The target is an archaeal DNA-3-methyladenine glycosylase I, and the binder is an 82-residue minibinder.

Target sequence: MEGNEMLEDERRRPPSWMYREESPPSEDSYFENMARVIFLAGFSWKVINDRWPEFRKAFNNFSLKKIALFGPDDEKRLLSNPKIIRNKAKIEATIENARRIIEIQREYGSFKNYINSLDKRDNYSEAIKDISKRFIRMGPSSSRIFLYSIGEDIHRPQEMSRD

Starting binder: SRAARRRAEAIRDDMEANLMFLQIPYGDGIDERALARLLGQVAEAERLFEQLDQDPEANLARMERVLAEFRRDLRAAEAASQ

Folding the sequences together gives this model.
């Protein structure tokens, strides 16, 4: 296998929530993947993904329109829900990012159009910077995983440098 | 200094990305203790980065050591997950 022992290996396929063979089916699907990546950061992915059905219930199936209208009562409800990861910064980031995606939809016609407008040269280096600037708690690593999860041809970083 | 900050950012970002990419193909099959070590090393690098400006040379040197340990443990975790 050339450079990647996981090609054509079904045991090593991407998780089912990642859109590697088809585009995300809706604008809400882009948002849901952004939110998932934020919660995955710094965690065992098994722990987060096993709880993801409860996240979807708590976040109204990640409806952009509903979550953009969340206020203090919704934040309190989410912070009190023992079936999700109750990280205040991540919950607040998710709510604010819904609002930011709606702004992008107005500017670009859709979030999909925004993604398609990004500079993808040099393994998405400028695209990662743009996403990190626009969205809360979307650091370079999370932005890379997000782009991978929505079908972009982005690769893991080069080998870690030696001293 | 600015060079130390850039290197520290690169260490943090590379460790985070590699830990996340490890979990794409192997998520459910990664040894729990191995994953806990990797998660702890990423958290330590983040802590050192947050404190970087308090003692940039010392904190960067510590981040370089954490990176070296992370590389070894990452390779071991990948090998054990095959």
């Amino acid at each position: 296998m050339e450079g990647n022992e996981m090609l054509e290996d079904e045991r090593r396929r991407p998780p089912s929530w990642m859109y590697r063979e088809e585009s995300p089916p809706s604008e809400d699907s882009y948002f849901e993947n952004m939110a998932r990546v934020i919660f995955l950061a710094g965690f065992s992915w098994k722990v987060i993904n096993d709880r993801w059905p409860e996240f979807r219930k708590a976040f109204n199936n990640f409806s952009l329109k509903k979550i953009a209208l969340f206020g203090p009562d919704d934040e309190k409800r989410l912070l009190s829900n023992p079936k999700i990861i109750r990280n205040k910064a991540k919950i607040e980031a998710t709510i604010e990012n819904a609002r930011r995606i709606i702004e992008i939809q107005r500017e670009y016609g859709s979030f999909k159009n925004y993604i398609n407008s990004l500079d993808k040269r040099d393994n998405y280096s400028e695209a990662i910077k743009d996403i990190s600037k626009r969205f809360i708690r979307m650091g370079p690593s999370s932005s890379r995983i997000f782009l991978y999860s929505i079908g972009e041809d982005i690769h893991r970083p080069q080998e870690m440098s030696r001293d | 200094s600015r060079a130390a900050r850039r290197r520290a950012e690169a260490i943090r970002d590379d460790m985070e990305a590699n830990l996340m990419f490890l979990q794409i193909p192997y998520g459910d099959g990664i040894d729990e203790r191995a994953l806990a070590r990797l998660l702890g090393q990423v958290a330590e690098a983040e802590r050192l980065f947050e404190q970087l400006d308090q003692d940039p040379e010392a904190n960067l040197a510590r981040m370089e050591r954490v990176l070296a340990e992370f590389r070894r443990d990452l390779r071991a975790a990948e090998a054990a997950s095959q």

Every structure and outcome here is a computed view of the interface, not a laboratory result.

Problem. Round 1 gives the binder lysine in place of Glu16, glutamine in place of Met20, leucine in place of Phe21 and methionine in place of Leu35. On the target, Glu16 grazes Ser141, Met20 touches Trp45, Ser141 and Ile145, Phe21 meets Arg144, Ile145, Tyr148 and Arg156, and Leu35 touches Ser44. Should we expect worse binding?

Solution. Yes, far worse. The binder shifts, Gln20 leaves target Trp45, and Leu21 reaches only target Pro157. Lost hydrophobic packing is a plausible cause, though no replacement is isolated.

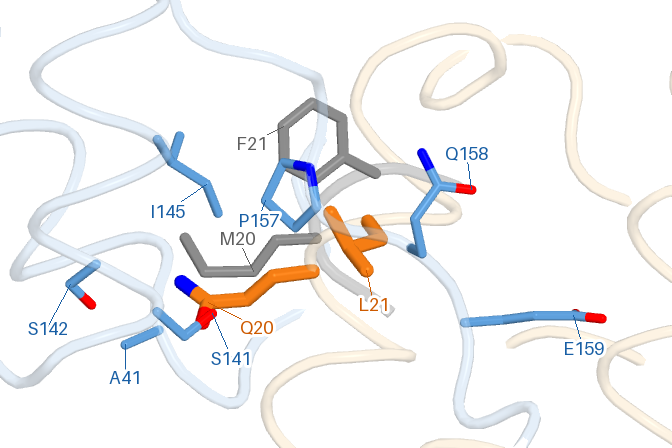
Glutamine and leucine in place of Met20 and Phe21, near target Ile145 and Pro157, with old side chains gray, new ones orange and target residues blue. Here and below, any dashes link polar atoms that lie close in one sampled model; only those that persist from model to model count as bonds in the text.

Problem. Round 2 tries threonine in place of both Arg7, which has no lasting contact, and Ile24, which nestles among target Pro14, Pro15, Met18, Trp45 and Tyr148. How would predicted binding shift?

Solution. It would weaken greatly. The pose moves, and Thr24 touches only target Trp45 and Ile145. A small polar side chain probably fills this hydrophobic pocket poorly.

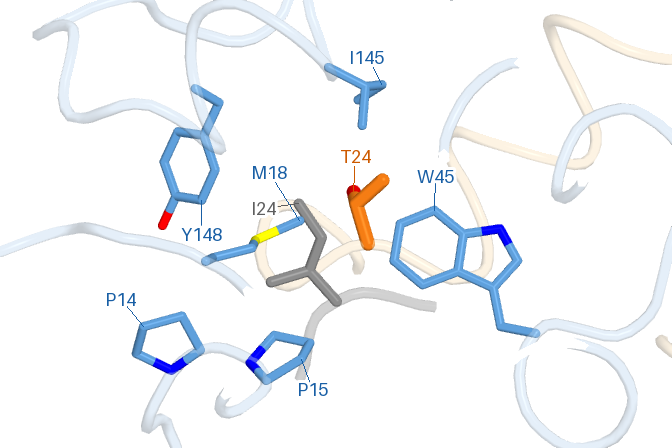
Threonine in place of Ile24, near target Met18, Trp45 and Tyr148.

Problem. Round 3 puts histidine in place of Ala17, which lies against target Ser141 and Pro157, and methionine in place of Phe21, the ring beside target Tyr148. How should it rank against the current lead, still the starting binder?

Solution. Below it in predicted binding. His17 hydrogen-bonds to target Ser141, but in the shifted pose Met21 touches only target Pro157. Like leucine, methionine may lack the ring's broad packing surface.

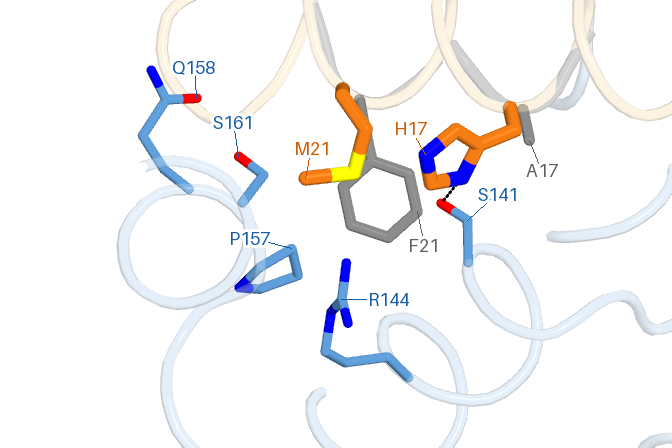
Histidine and methionine in place of Ala17 and Phe21, near target Ser141 and Pro157, with the old binder laid onto the new pose.

Problem. Round 4 has lysine in place of the non-contacting Arg7, isoleucine in place of Gln23 and leucine in place of the pocket residue Ile24. Gln23 hydrogen-bonds to the backbone of target Phe43 and Trp45. Does this compromise predicted binding?

Solution. Yes, severely, and no reliable placement emerges. Isoleucine cannot make the glutamine's side-chain hydrogen bonds, which makes it a suspect.

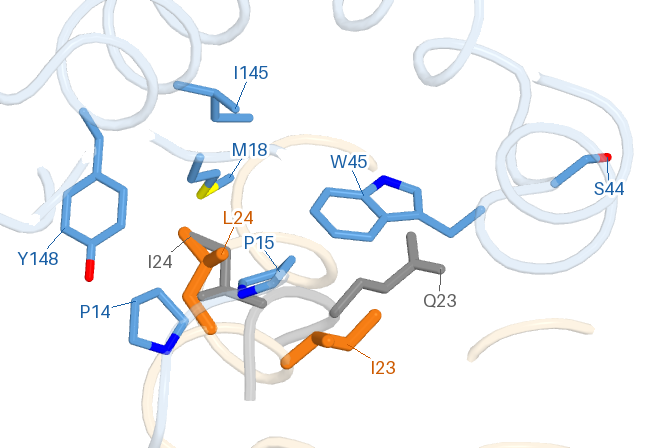
Isoleucine and leucine in place of Gln23 and Ile24, near target Ser44, Trp45 and Tyr148.

Problem. Round 5 uses leucine in place of Asn18, which brushes target Arg156 and Met160, and aspartate in place of Glu78, which forms a salt bridge with that arginine. What happens to the modelled strength of the complex?

Solution. It drops sharply. Leu18 rests on target Met160, the shorter Asp78 loses the bridge, and the binder shifts, parting Ile24 from target Tyr148. Either replacement could be responsible.

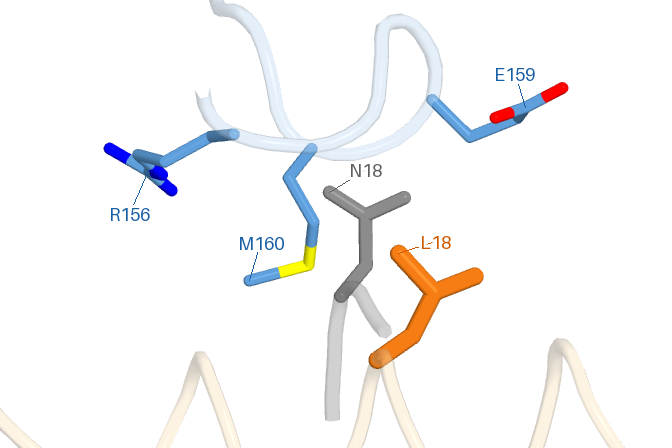
Leucine in place of Asn18, near target Arg156 and Met160.

Problem. Round 6 puts leucine in place of both Ile24, in the pocket, and Phe70, which leans on target Met160. Briefly, what is the predicted effect on binding?

Solution. It is impaired. Leu24 touches target Met18, Trp45 and Ile145, while Leu70 loses contact and the pose moves. Losing the third helix's ring may matter as much as reshaping position 24.

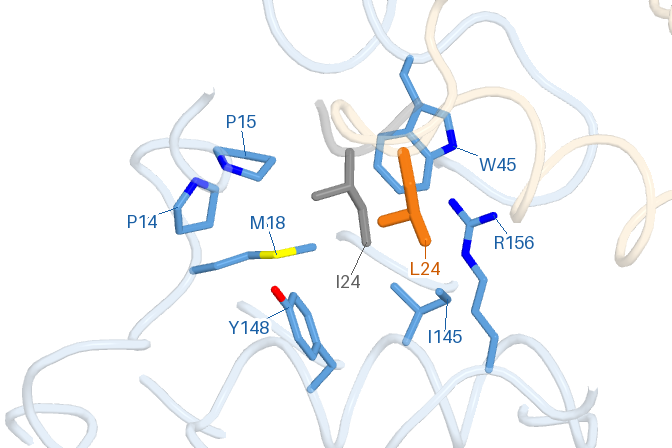
Leucine in place of Ile24, near target Met18, Trp45 and Ile145.

Problem. Round 7 brings arginine in place of Asp14, which skims target Pro157 and Met160, and glutamine in place of Arg71, which rests on Met160. Should we expect worse binding than the current lead's?

Solution. No, better, and both replacements carry forward. Neither new residue holds a steady contact, and although binder Tyr26 gains target Pro14, the contacts do not really explain the improvement.

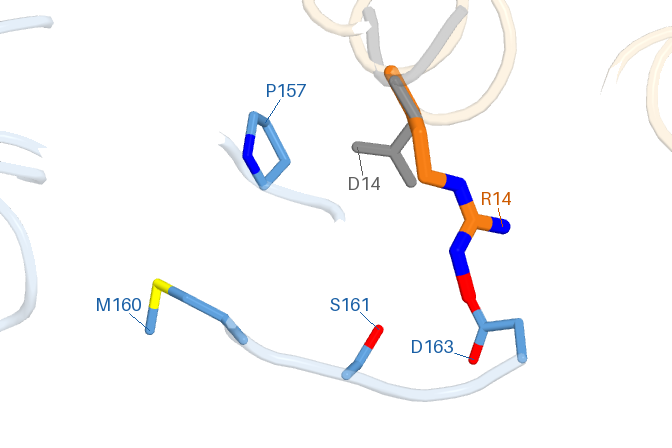
Arginine in place of Asp14, near target Pro157, Met160 and Asp163.

Problem. Round 8 tries asparagine in place of Asp13, glutamine in place of Asn18 and tryptophan in place of Phe21. Asp13 touches target Pro140, Asn18 now hydrogen-bonds to target Arg156, and Phe21 keeps its original partners. How would predicted binding shift?

Solution. It would weaken. Trp21 retains those partners and adds target Pro157, but the binder moves, Asn13 only grazes target Ser141, and Gln18 loses contact. The ring's gain may not repay those losses.

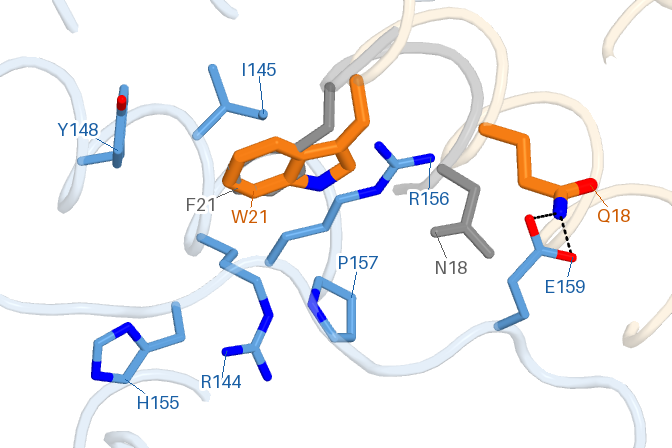
Glutamine and tryptophan in place of Asn18 and Phe21, near target Tyr148 and Arg156.

Problem. Round 9 combines leucine in place of Ala17, tryptophan in place of Phe21, glutamate in place of Gly29 and arginine in place of Gln71. Ala17 touches target Ser141 and Pro157, Phe21 sits between target Ile145 and Arg156, and the others make no steady contact. Where should it rank?

Solution. Above the current lead in predicted binding, so it takes over. In a shifted pose, Leu17 spreads across target Ser141, Arg144, Ile145, Pro157 and Met160. Trp21 adds target His155, Glu29 pairs with target Arg12, and Arg71 brushes target Asp163. Given round 8, tryptophan's value seems to depend on the accompanying replacements.

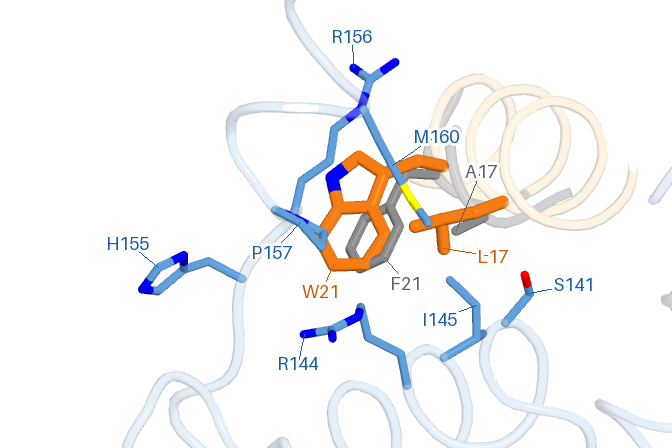
Leucine and tryptophan in place of Ala17 and Phe21, near target Arg144, Ile145 and Pro157.

Problem. Round 10 has glutamine in place of Asn18, glutamate in place of Pro25 and arginine in place of Glu78. Asn18 hydrogen-bonds to target Arg156 and the Met160 backbone, Pro25 skims target Arg12, and Glu78 pairs with Arg156. Does this compromise predicted binding?

Solution. No, it improves it, and all three are kept. Gln18 lies against target Met160, Glu25 takes over the bridge to target Arg156, and binder Asp28 pairs with target Lys46. These salt bridges may outweigh the repulsion between Arg78 and target Arg156.

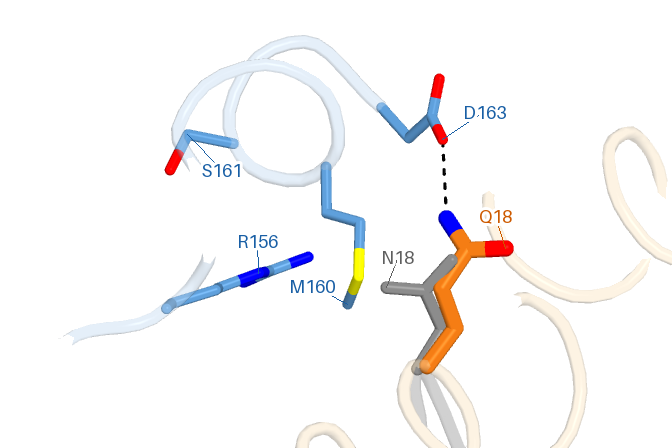
Glutamine in place of Asn18, near target Arg156 and Met160.

Problem. Round 11 puts aspartate in place of Ile24, Glu25 and Arg71, and proline in place of Asp28. Ile24 now touches target Met18, Trp45 and Ile145, while the others pair with target Arg156, Asp163 and Lys46, respectively. What happens to the complex's modelled strength?

Solution. It falls steeply. Asp24 and Asp25 both pair with target Arg156, but the other two bridges vanish. Charge in the hydrophobic pocket probably adds to the cost.

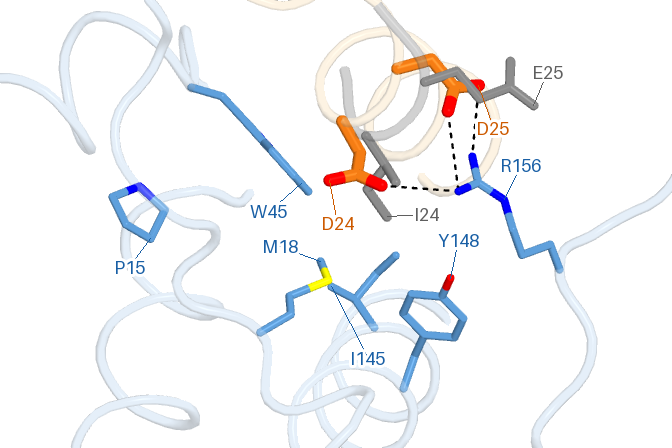
Aspartate in place of Ile24 and Glu25, near target Trp45 and Arg156.

Problem. Round 12 tries asparagine in place of Asp13, alanine in place of Gln51 and isoleucine in place of Leu52. Only Asp13 engages the target, touching Pro140 and making a backbone hydrogen bond to Ser141. Briefly, the predicted effect?

Solution. Essentially none, so the current lead stays. Asn13 keeps both contacts, suggesting that they need no charge.

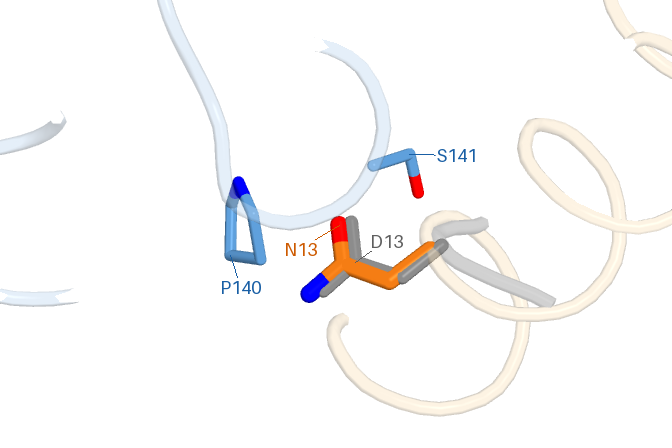
Asparagine in place of Asp13, beside target Pro140 and Ser141.

Problem. Round 13 uses glycine in place of Leu17, proline in place of Met20 and lysine in place of Glu25. Leu17 covers the patch around target Pro157, Met20 touches target Ala41, Trp45, Ser141 and Ile145, and Glu25 pairs with target Arg156. Should we expect worse binding?

Solution. No, about the same, and the current lead stands. Gly17 makes only glancing contact, Pro20 keeps just target Ile145, and Lys25 turns to target Arg12. Binder Trp21 regains target Arg144, but the contacts leave this tolerance largely unexplained.

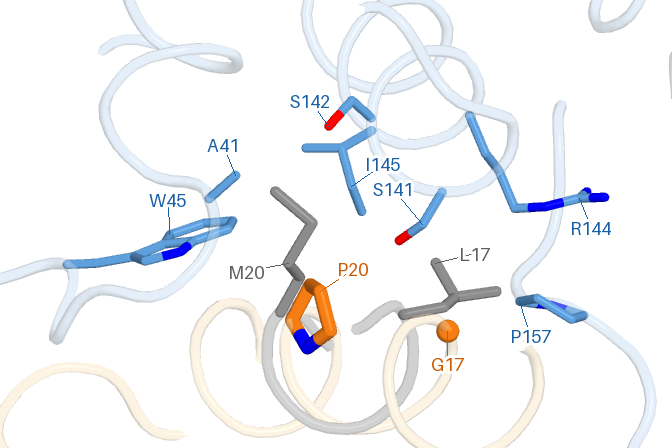
Glycine and proline in place of Leu17 and Met20, near target Ser141 and Ile145.

Problem. Round 14 brings leucine in place of the pocket's Ile24, tyrosine in place of Asp28, which pairs with target Lys46, and lysine in place of Arg75, which grazes target Asp163. How would predicted binding shift?

Solution. Hardly at all, so nothing is adopted. Leu24 meets target Pro15, Met18, Trp45 and Tyr148, while Tyr28 rests on target Lys46 and hydrogen-bonds to target Asp50. Leucine can apparently fill the pocket, so its earlier poor results may reflect the other replacements or a different lead.

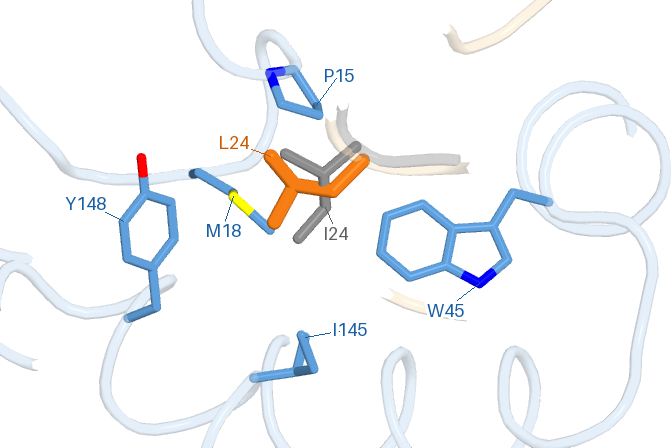
Leucine in place of Ile24, near target Pro15, Met18, Trp45 and Tyr148.

Problem. Round 15 has valine in place of both Gln23 and Ile24, tryptophan in place of Asp28 and histidine in place of Arg78. The old residues respectively bond to the target backbone, fill the pocket, pair with target Lys46 and sit near target Arg156. Where should it rank?

Solution. Far below the current lead in predicted binding, with no trustworthy pose. As in round 4, losing Gln23 is a likely cause, though position 24 changes both times.

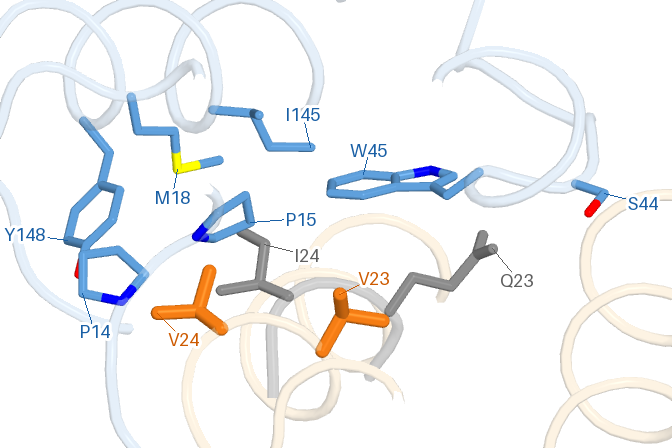
Valine in place of Gln23 and Ile24, near target Ser44, Trp45 and Tyr148.

Problem. Round 16 puts glutamate in place of Ala10 and arginine in place of Ala58, neither of which steadily touches the target. Does this compromise predicted binding?

Solution. No, it roughly matches the current lead, which stays. Binder Trp21 picks up target Met160, but both new side chains remain off the interface, probably explaining their small effect.

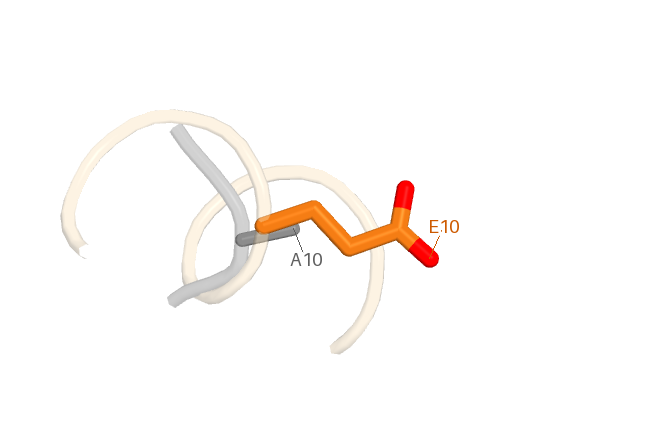
Glutamate in place of Ala10, with no target residue close enough to draw.

The best design is the one from round 10, with a confidently modelled interface and predicted binding far better than the starting binder's.

Final sequence: SRAARRRAEAIRDRMELQLMWLQIEYGDEIDERALARLLGQVAEAERLFEQLDQDPEANLARMERVLAEFRRDLRAARAASQ

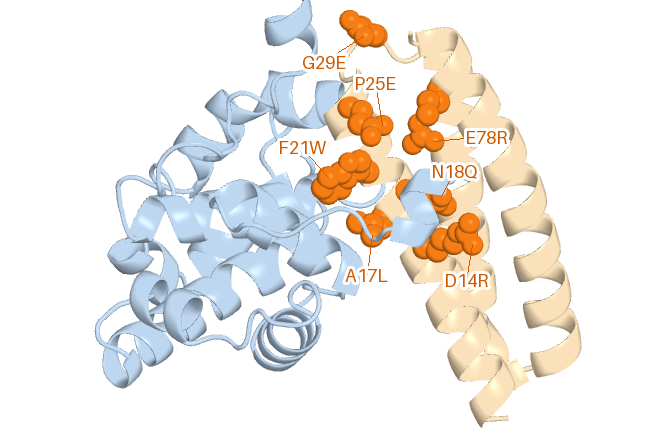
The whole final complex, with the target pale blue, the binder pale orange and side chains that differ from the start as orange spheres.

What does this target want? The predictions favor an interface carried by the binder's first helix: glutamine at 23 for the backbone of target Phe43 and Trp45, isoleucine or possibly leucine at 24 for the pocket beside target Met18 and Trp45, and an aromatic ring at 21 against target Ile145, Tyr148 and Arg156. Binder Leu17 and Met20 add packing but appear negotiable, while Leu35 and Leu39 cover the target loop around Ser44.

At the rim, the favored design pairs acids at 25 and 28 with target Arg156 and Lys46, and arginines at 14 and 71 with target Asp163, though no bridge is shown to be essential. The predictions argue against hydrophobic replacements at 23, small or polar residues at 24 and loss of the ring at 21, with the caution that each was tried only alongside other replacements.